The binder covers a patch of β-strands and flanking loops on a peptidase M10 serralysin C-terminal domain-containing protein from Brevundimonas sp. Leaf363. The binder is a nanobody, numbered sequentially rather than by an antibody scheme. Every structure and binding effect here is calculated, and none is measured.

Target: MTGKASSDTFVFTSTADSTVADSDRITDLNDTSDKIDFRQIDGDVNTAGVQGFTIVDSFSGHAGELVLSYDAGTDITSLTVDVNGDGQADMLVRLNGEHESFDRFLFGGG

Starting nanobody: DVQLVESGGGLVQPGGSLRLSCAASESIFKDYDLAWYRQGPGEQRELVAVILAFGNIAYADSVKGRFTISRDNAKNMVYLLMSNLRPEDTAVYYCNRDDQYPWGQGTQVTVSS

In silico complex, binder last:
């Protein structure tokens, strides 16, 4: 019997940890065992405190949205967030493989 | 085997504008991500703007409000409209699907008096 020693938690402490210009890449994200930890990232910079995120299909112009967008041509999923409500990404993380259904996030605000 | 060809670079004064073009082969899927990158002298290549398959757009902080990425799916073209150019925007600009793919020739943008 093997334990879950290969489970990983990928921690991001601010949007600056993985900017659009210089984004991080997770090459081996496992949808069943790994987590992505955004607890230190405020999902809405216009509201006092730390807010979490809602996973959505596309940005609507509301702060606190997270989009996973898979490109089958490159086999890469792009994770983007909007923290100020302008409908543009404030952070970008590249995930190798198809991860549009990934939901093992840890969010702040609660 | 997908080819991307950049064009539209040139010499421009600070405060000026340029529009870069990226022509993709007819075999590229219309809903693929396409991005502009740049590499200045002695710098690492950085992503400047990306238009994702479902239309979400991301910009580097250094170009937000000055650059606009757009796509014409019927022509398999992606554009980068650069406004209010600064000397630090001087770079070779590349169009690519992702940084794991081979780079094209690029197009030089030089912002100087």
């Amino acid at each position: 019997m093997t334990g879950k020693a290969s489970s990983d938690t990928f921690v991001f402490t601010s949007t600056a940890d993985s900017t659009v210009a210089d984004s991080d890449r997770i090459t081996d994200l496992n949808d069943t065992s790994d987590k992505i930890d955004f607890r230190q990232i405020d999902g809405d910079v216009n509201t006092a405190g730390v807010q979490g995120f809602t996973i959505v299909d596309s940005f609507s112009g509301h702060a606190g949205e997270l989009v996973l967008s898979y490109d089958a041509g490159t086999d890469i999923t792009s994770l983007t967030v909007d923290v100020n409500g302008d409908g543009q990404a404030d952070m970008l993380v590249r995930l190798n493989g198809e991860h549009e259904s990934f939901d093992r996030f840890l969010f702040g605000g609660g | 085997d997908v080819q991307l060809v950049e064009s539209g670079g040139g010499l421009v004064q600070p405060g000026g504008s340029l529009r870069l073009s990226c022509a993709a082969s007819e075999s590229i899927f219309k809903d693929y991500d396409l991005a502009w990158y740049r590499q200045g002298p002695g710098e690492q290549r950085e992503l400047v703007a990306v238009i994702l398959a479902f239309g979400n757009i991301a910009y580097a902080d250094s170009v937000k409000g000055r650059f606009t990425i757009s796509r014409d799916n019927a022509k398999n073209m992606v554009y980068l409209l650069m406004s209010n150019l600064r000397p630090e925007d001087t770079a070779v600009y590349y169009c690519n699907r992702d940084d794991q793919y081979p780079w094209g020739q690029g197009t030089q943008v030089t912002v100087s008096s």

At the outset, the binder's CDR1 lies by target Asp71, its CDR2 crosses the strands around target Ser78, and its CDR3 meets target Arg25 and Thr74. Each variant is built on and compared with the working design, the best so far. Mutations are always in the binder.

The first variant has isoleucine in place of Gln100, a CDR3 residue that lies against target Arg25 and hydrogen-bonds to it. Predicted affinity is far lower, and no reliable binding pose emerges. A branched hydrocarbon is probably a poor neighbor for the charged arginine.

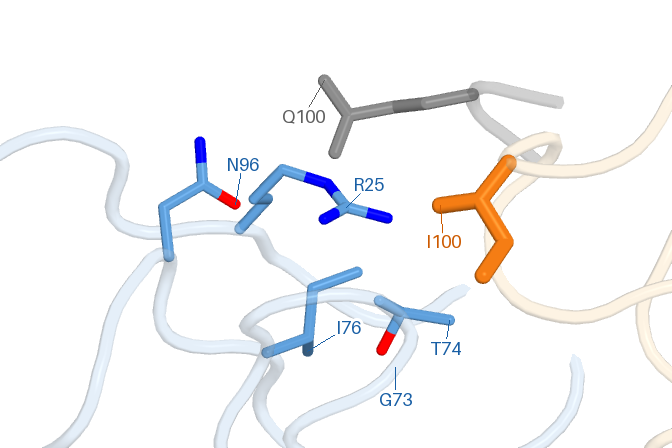
Isoleucine in place of Gln100, overlaid on the earlier pose near target Arg25 and Thr74, with the old side chain gray, the new one orange and target residues blue. Each close-up shows one of several predicted models, with close polar atoms joined by dashes; the text follows the consensus of the predictions, so the two can differ.

Next comes glutamate in place of Tyr101, which in CDR3 hydrogen-bonds to the backbone of target Gly73 and rests on Thr74. Computed binding goes down sharply. The model cannot place this variant with confidence, but the tyrosine's reach and broad ring may be what this target loop needs.

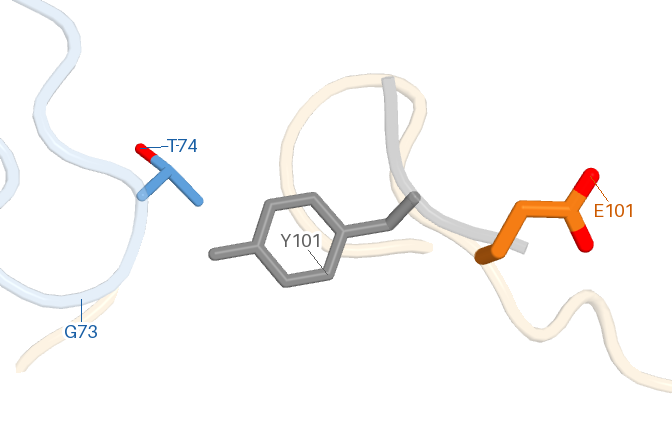
Glutamate in place of Tyr101, with target Gly73 and Thr74.

In CDR2, valine goes in place of Asn56, which only grazes target Asp57, Ser58, Phe59 and Val67. The variant is predicted to bind more tightly and becomes the working design. Valine nestles against target Phe59, Val67 and Thr80, a largely nonpolar patch that likely suits it better than an amide. Binder Lys64 loses its hydrogen bond to the backbone of target Ala89.

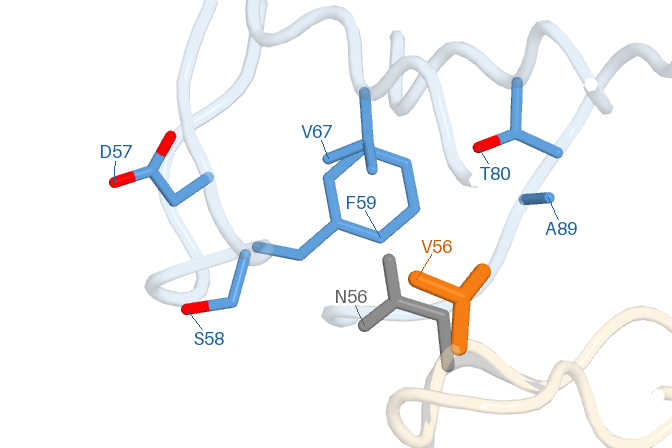
Valine in place of Asn56, with target Phe59, Val67 and Thr80.

Two mutations come together: methionine in place of Asp31 in CDR1, and lysine in place of Phe54 in CDR2. The aspartate only brushes target Asp71, and the phenylalanine target Ser69, Tyr70 and Glu100. Predicted affinity is higher, and both are carried forward. Met31 stays peripheral, while Lys54 forms salt bridges with target Asp57 and Glu100 and hydrogen bonds with Leu68 and Ser69. Charge pairing is a plausible explanation, though neither mutation is tried alone.

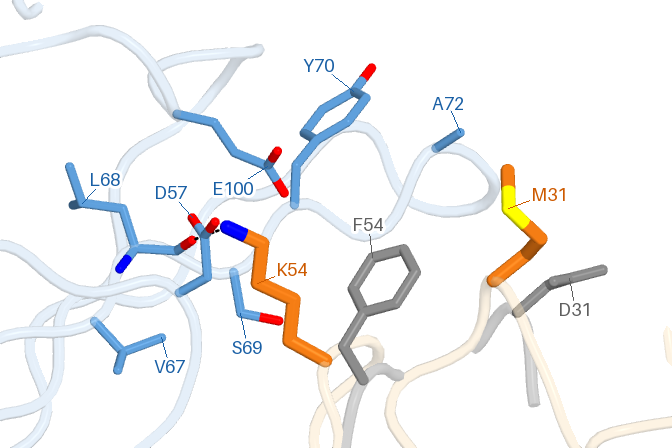
Lysine in place of Phe54 and methionine in place of Asp31, with target Asp57, Ser69, Ala72 and Glu100.

Asparagine in place of Asp98 removes a CDR3 charge that pairs with target Arg25 and Arg94, beside Ile76. Computed binding is about the same, so the working design stands. Asparagine hydrogen-bonds to target Asp71, Thr74 and Arg94, which may offset the lost salt bridges, including the one from binder Asp99 to target Arg25.

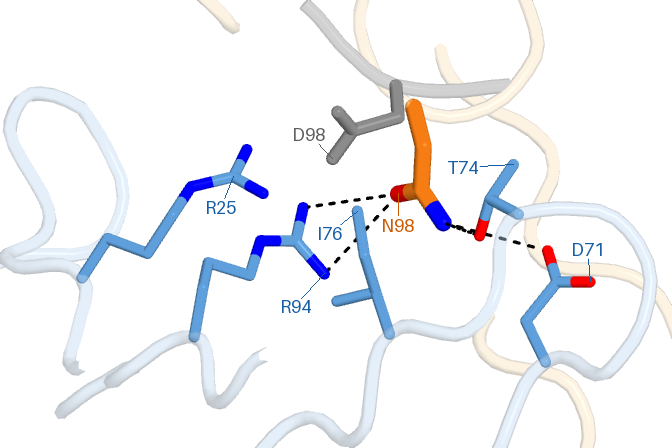
Asparagine in place of Asp98, with target Arg25, Asp71, Thr74 and Arg94.

Isoleucine in place of Gln100 is now tried on the current working design, where the glutamine still hydrogen-bonds to target Arg25. The mutation is computed to be unfavorable. Isoleucine settles against target Gly73 and Thr74, and binder Asp99 loses its salt bridge to target Arg25. The nonpolar side chain seems to draw CDR3 away from the arginine.

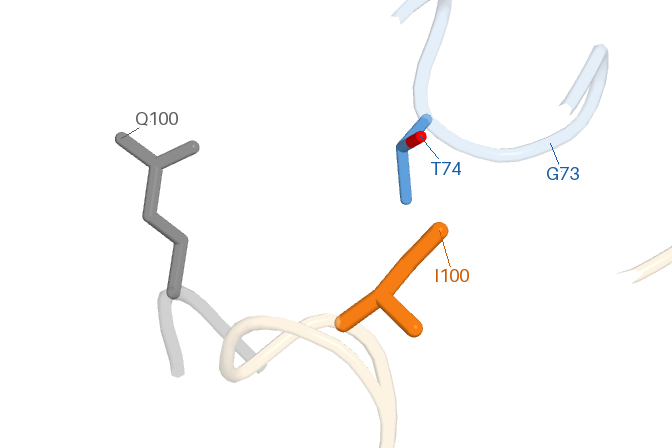
Isoleucine in place of Gln100, with the old binder overlaid on the new pose, near target Gly73 and Thr74.

Another variant has glutamate in place of Gln100, the same partner of target Arg25. Predicted affinity is essentially unchanged, and Gln100 stays. Glutamate hardly reaches the arginine and forms no salt bridge. Polarity or shape may therefore matter more here than the glutamine's particular hydrogen bond.

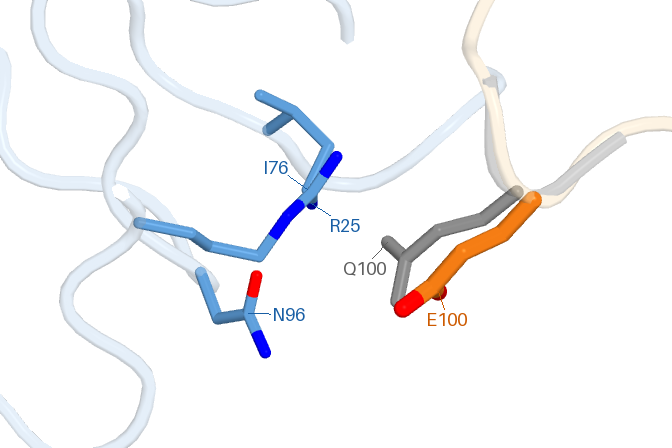
Glutamate in place of Gln100, with target Arg25, Ile76 and Asn96.

Valine in place of Tyr101 replaces the ring that meets target Gly73 and Thr74. This variant is predicted to bind more weakly. Valine makes no lasting contact, and binder Arg97, Asp98 and Asp99 each lose an interaction. Together with the glutamate result, this suggests that the tyrosine helps seat the whole of CDR3.

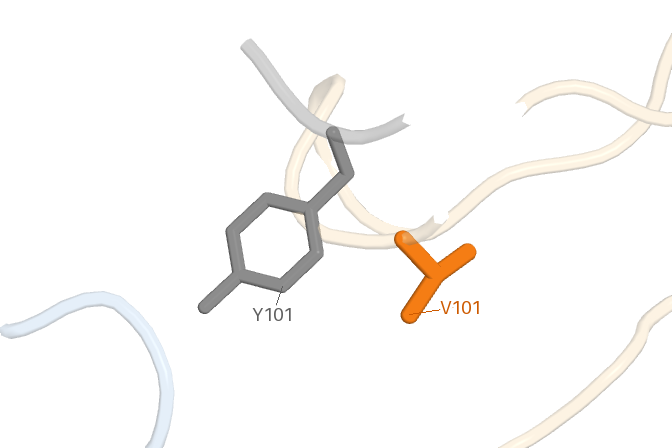
Valine in place of Tyr101, with the old binder overlaid on the new pose and no target residue close enough to draw.

Back in CDR2, histidine goes in place of Leu52, which rests on target Ser69 and Ser78. Predicted affinity falls steeply, and the binder finds no dependable pose. A rigid, polar ring may fit badly where leucine lies against the strands.

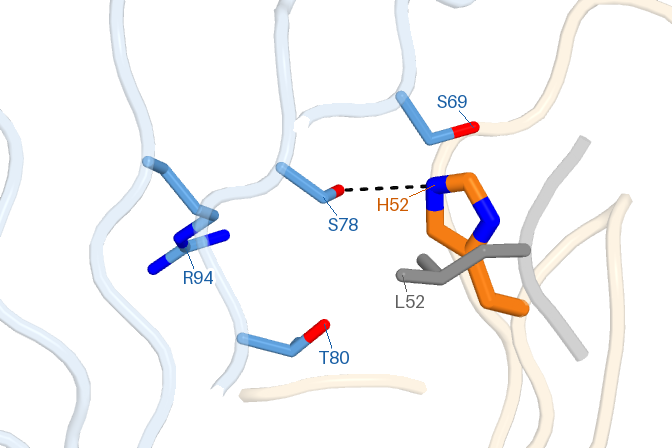
Histidine in place of Leu52, with target Ser69, Ser78, Thr80 and Arg94.

Leucine in place of Arg97 changes a CDR3 residue that, in the working design, forms a salt bridge with target Asp71 and lies along Gly73 and Thr74. Computed binding goes down. Leucine scarcely meets the aspartate, and binder Asp99 and Gln100 lose contacts with target Arg25. Both the arginine's charge and its length probably help.

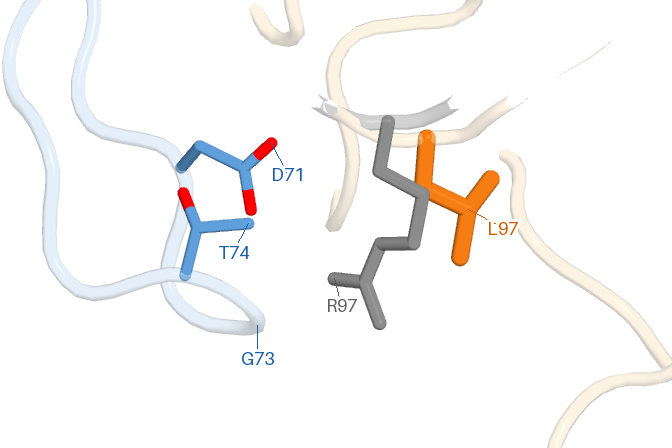
Leucine in place of Arg97, with target Asp71, Gly73 and Thr74.

In CDR1, tryptophan goes in place of Tyr32, which at this stage only skims target Asp71. Predicted affinity holds roughly level, and the mutation is not kept. The larger ring reaches target Gly73, but this contact apparently adds little.

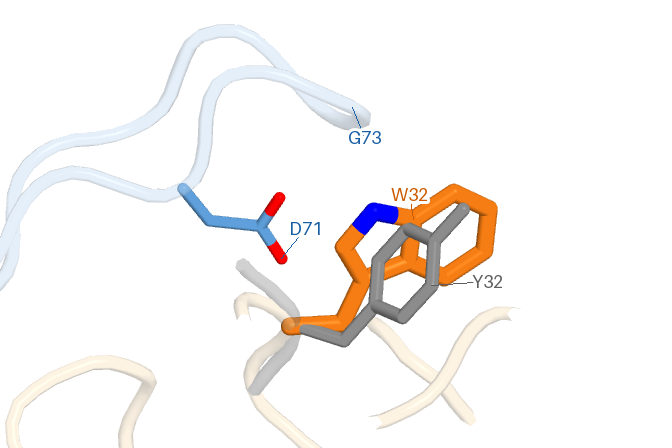
Tryptophan in place of Tyr32, with target Asp71 and Gly73.

Glycine in place of Ala53 removes a CDR2 methyl group in faint contact with target Ser69 and Tyr70. Computed binding hardly moves, and the alanine stays. Glycine remains loosely beside target Ser69, while binder Lys54 loses its backbone hydrogen bond to that serine. Neither the methyl nor that bond appears decisive.

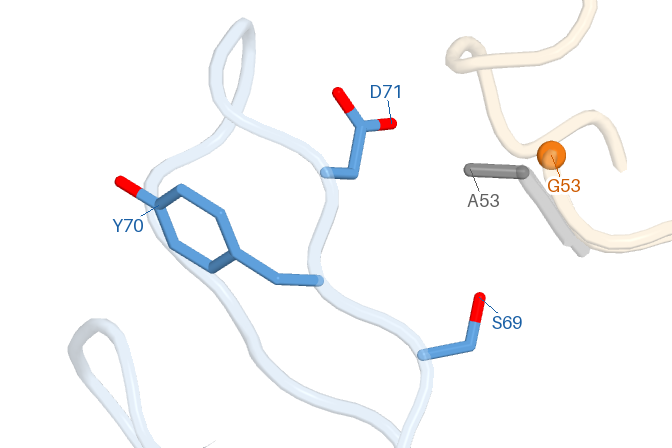
Glycine in place of Ala53, with target Ser69, Tyr70 and Asp71.

Tryptophan in place of Val56 enlarges the side chain facing target Phe59, Val67 and Thr80. The variant is predicted to bind much more weakly. Tryptophan contacts target Ser58, Phe59 and Val67 but not Thr80. Binder Leu52 and Lys54 lose interactions with target Ser69, and the lysine's salt bridge to target Asp57 breaks. The bulky ring probably pushes CDR2 out of position.

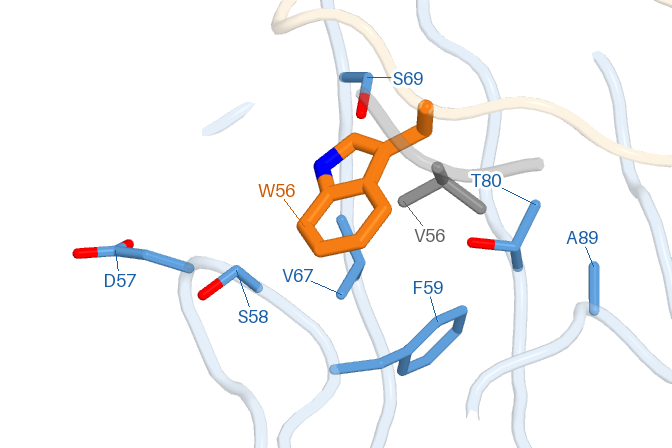
Tryptophan in place of Val56, with target Ser58, Phe59, Val67 and Thr80.

One variant combines phenylalanine in place of Leu52, which meets target Ser69 and Ser78, with isoleucine in place of Val56, which meets target Phe59, Val67 and Thr80. The pair is computed to be unfavorable. Phenylalanine shifts onto target Ser78, Thr80 and Leu92, isoleucine loses target Thr80, and binder Lys54 again parts from target Asp57. Crowding is a likely cause, but the two effects cannot be separated.

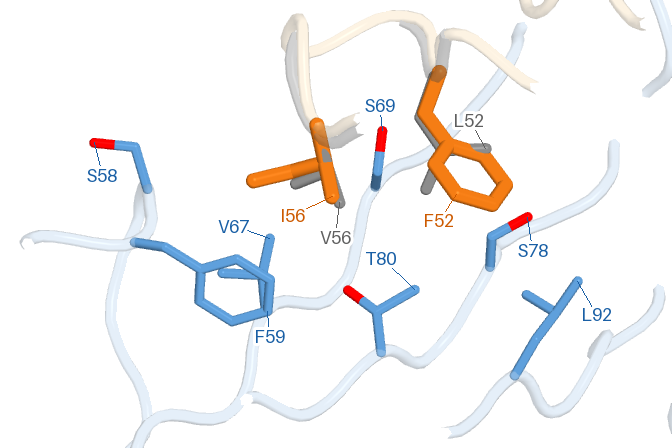
Phenylalanine in place of Leu52 and isoleucine in place of Val56, with target Phe59, Val67, Ser78, Thr80 and Leu92.

Serine in place of Asp33 is paired with proline in place of Asp99. In CDR1, Asp33 makes a backbone hydrogen bond to target Asp71 despite their like charges, and in CDR3, Asp99 forms a salt bridge with target Arg25. Predicted affinity is lower. Serine keeps the backbone bond and adds a hydrogen bond to target Asp71, but proline barely meets Arg25, and binder Arg97 loses its salt bridge to target Asp71. The lost charge pairs may outweigh any relief of repulsion, though either mutation could be responsible.

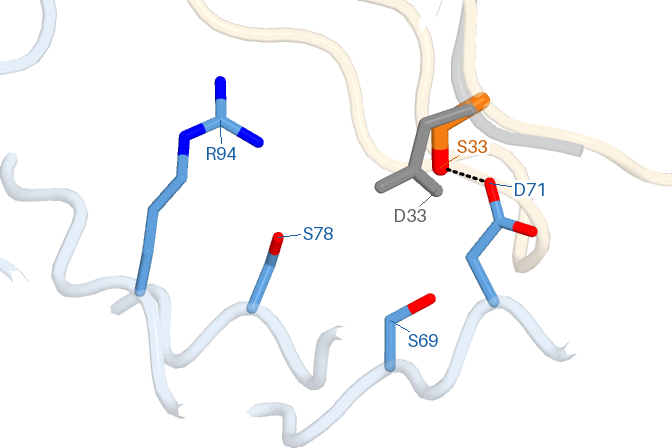
Serine in place of Asp33, with target Ser69, Asp71, Ser78 and Arg94.

Proline goes in place of Ala58, a CDR2 residue resting on target Val20. Computed binding goes up, and the mutation is kept. Proline touches both target Val20 and Ala89, and binder Lys64 regains its hydrogen bond to the Ala89 backbone, although binder Ile57, Tyr59 and Gln100 lose contacts. The ring may fill the space between the two target loops while stiffening the binder's backbone.

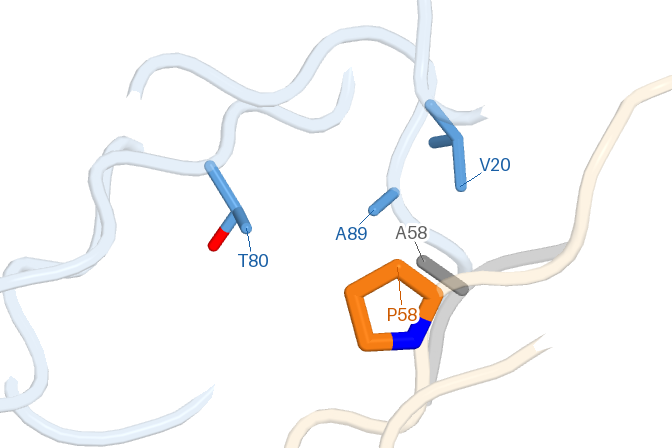
Proline in place of Ala58, with target Val20, Thr80 and Ala89.

The best design overall carries Met31, Lys54, Val56 and Pro58. It is predicted to bind far more tightly than the starting nanobody, with a confidently modelled interface.

Final nanobody: DVQLVESGGGLVQPGGSLRLSCAASESIFKMYDLAWYRQGPGEQRELVAVILAKGVIPYADSVKGRFTISRDNAKNMVYLLMSNLRPEDTAVYYCNRDDQYPWGQGTQVTVSS

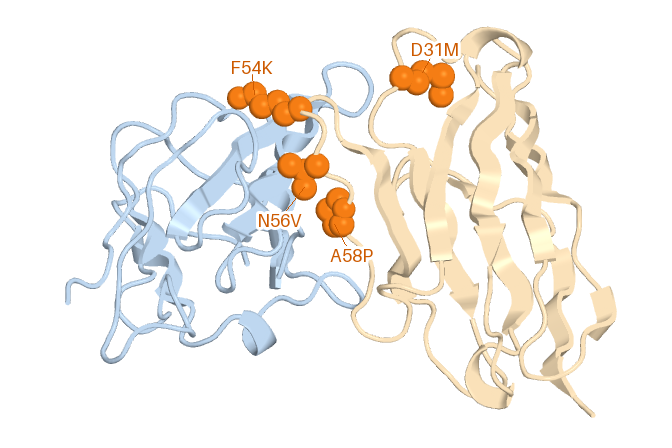
The final complex, with the target pale blue, the binder pale orange and the side chains that differ from the start as orange spheres.

The predictions favor a binder with a closely fitted CDR2. That means leucine at 52 over target Ser69 and Ser78, a compact hydrophobe at 56 against target Phe59, Val67 and Thr80, and proline at 58 between target Val20 and Ala89. Lysine at 54 suits target Asp57 and Glu100, though its benefit is seen only alongside Met31. The binder's framework adds a backbone hydrogen bond from Leu47 to target Ala21 and a salt bridge from Lys64 to target Asp90.

In CDR3, the predictions favor arginine at 97 and tyrosine at 101 along the target's Gly73–Thr74 loop, with polar or acidic side chains at 98 to 100 near target Arg25. Binder positions 32 and 53 tolerate the changes tried. The things to avoid are histidine at 52, a bulky ring at 56, joint enlargement of 52 and 56, branched hydrophobes at 97 or 100, shorter side chains at 101, and the pairing of serine at 33 with proline at 99.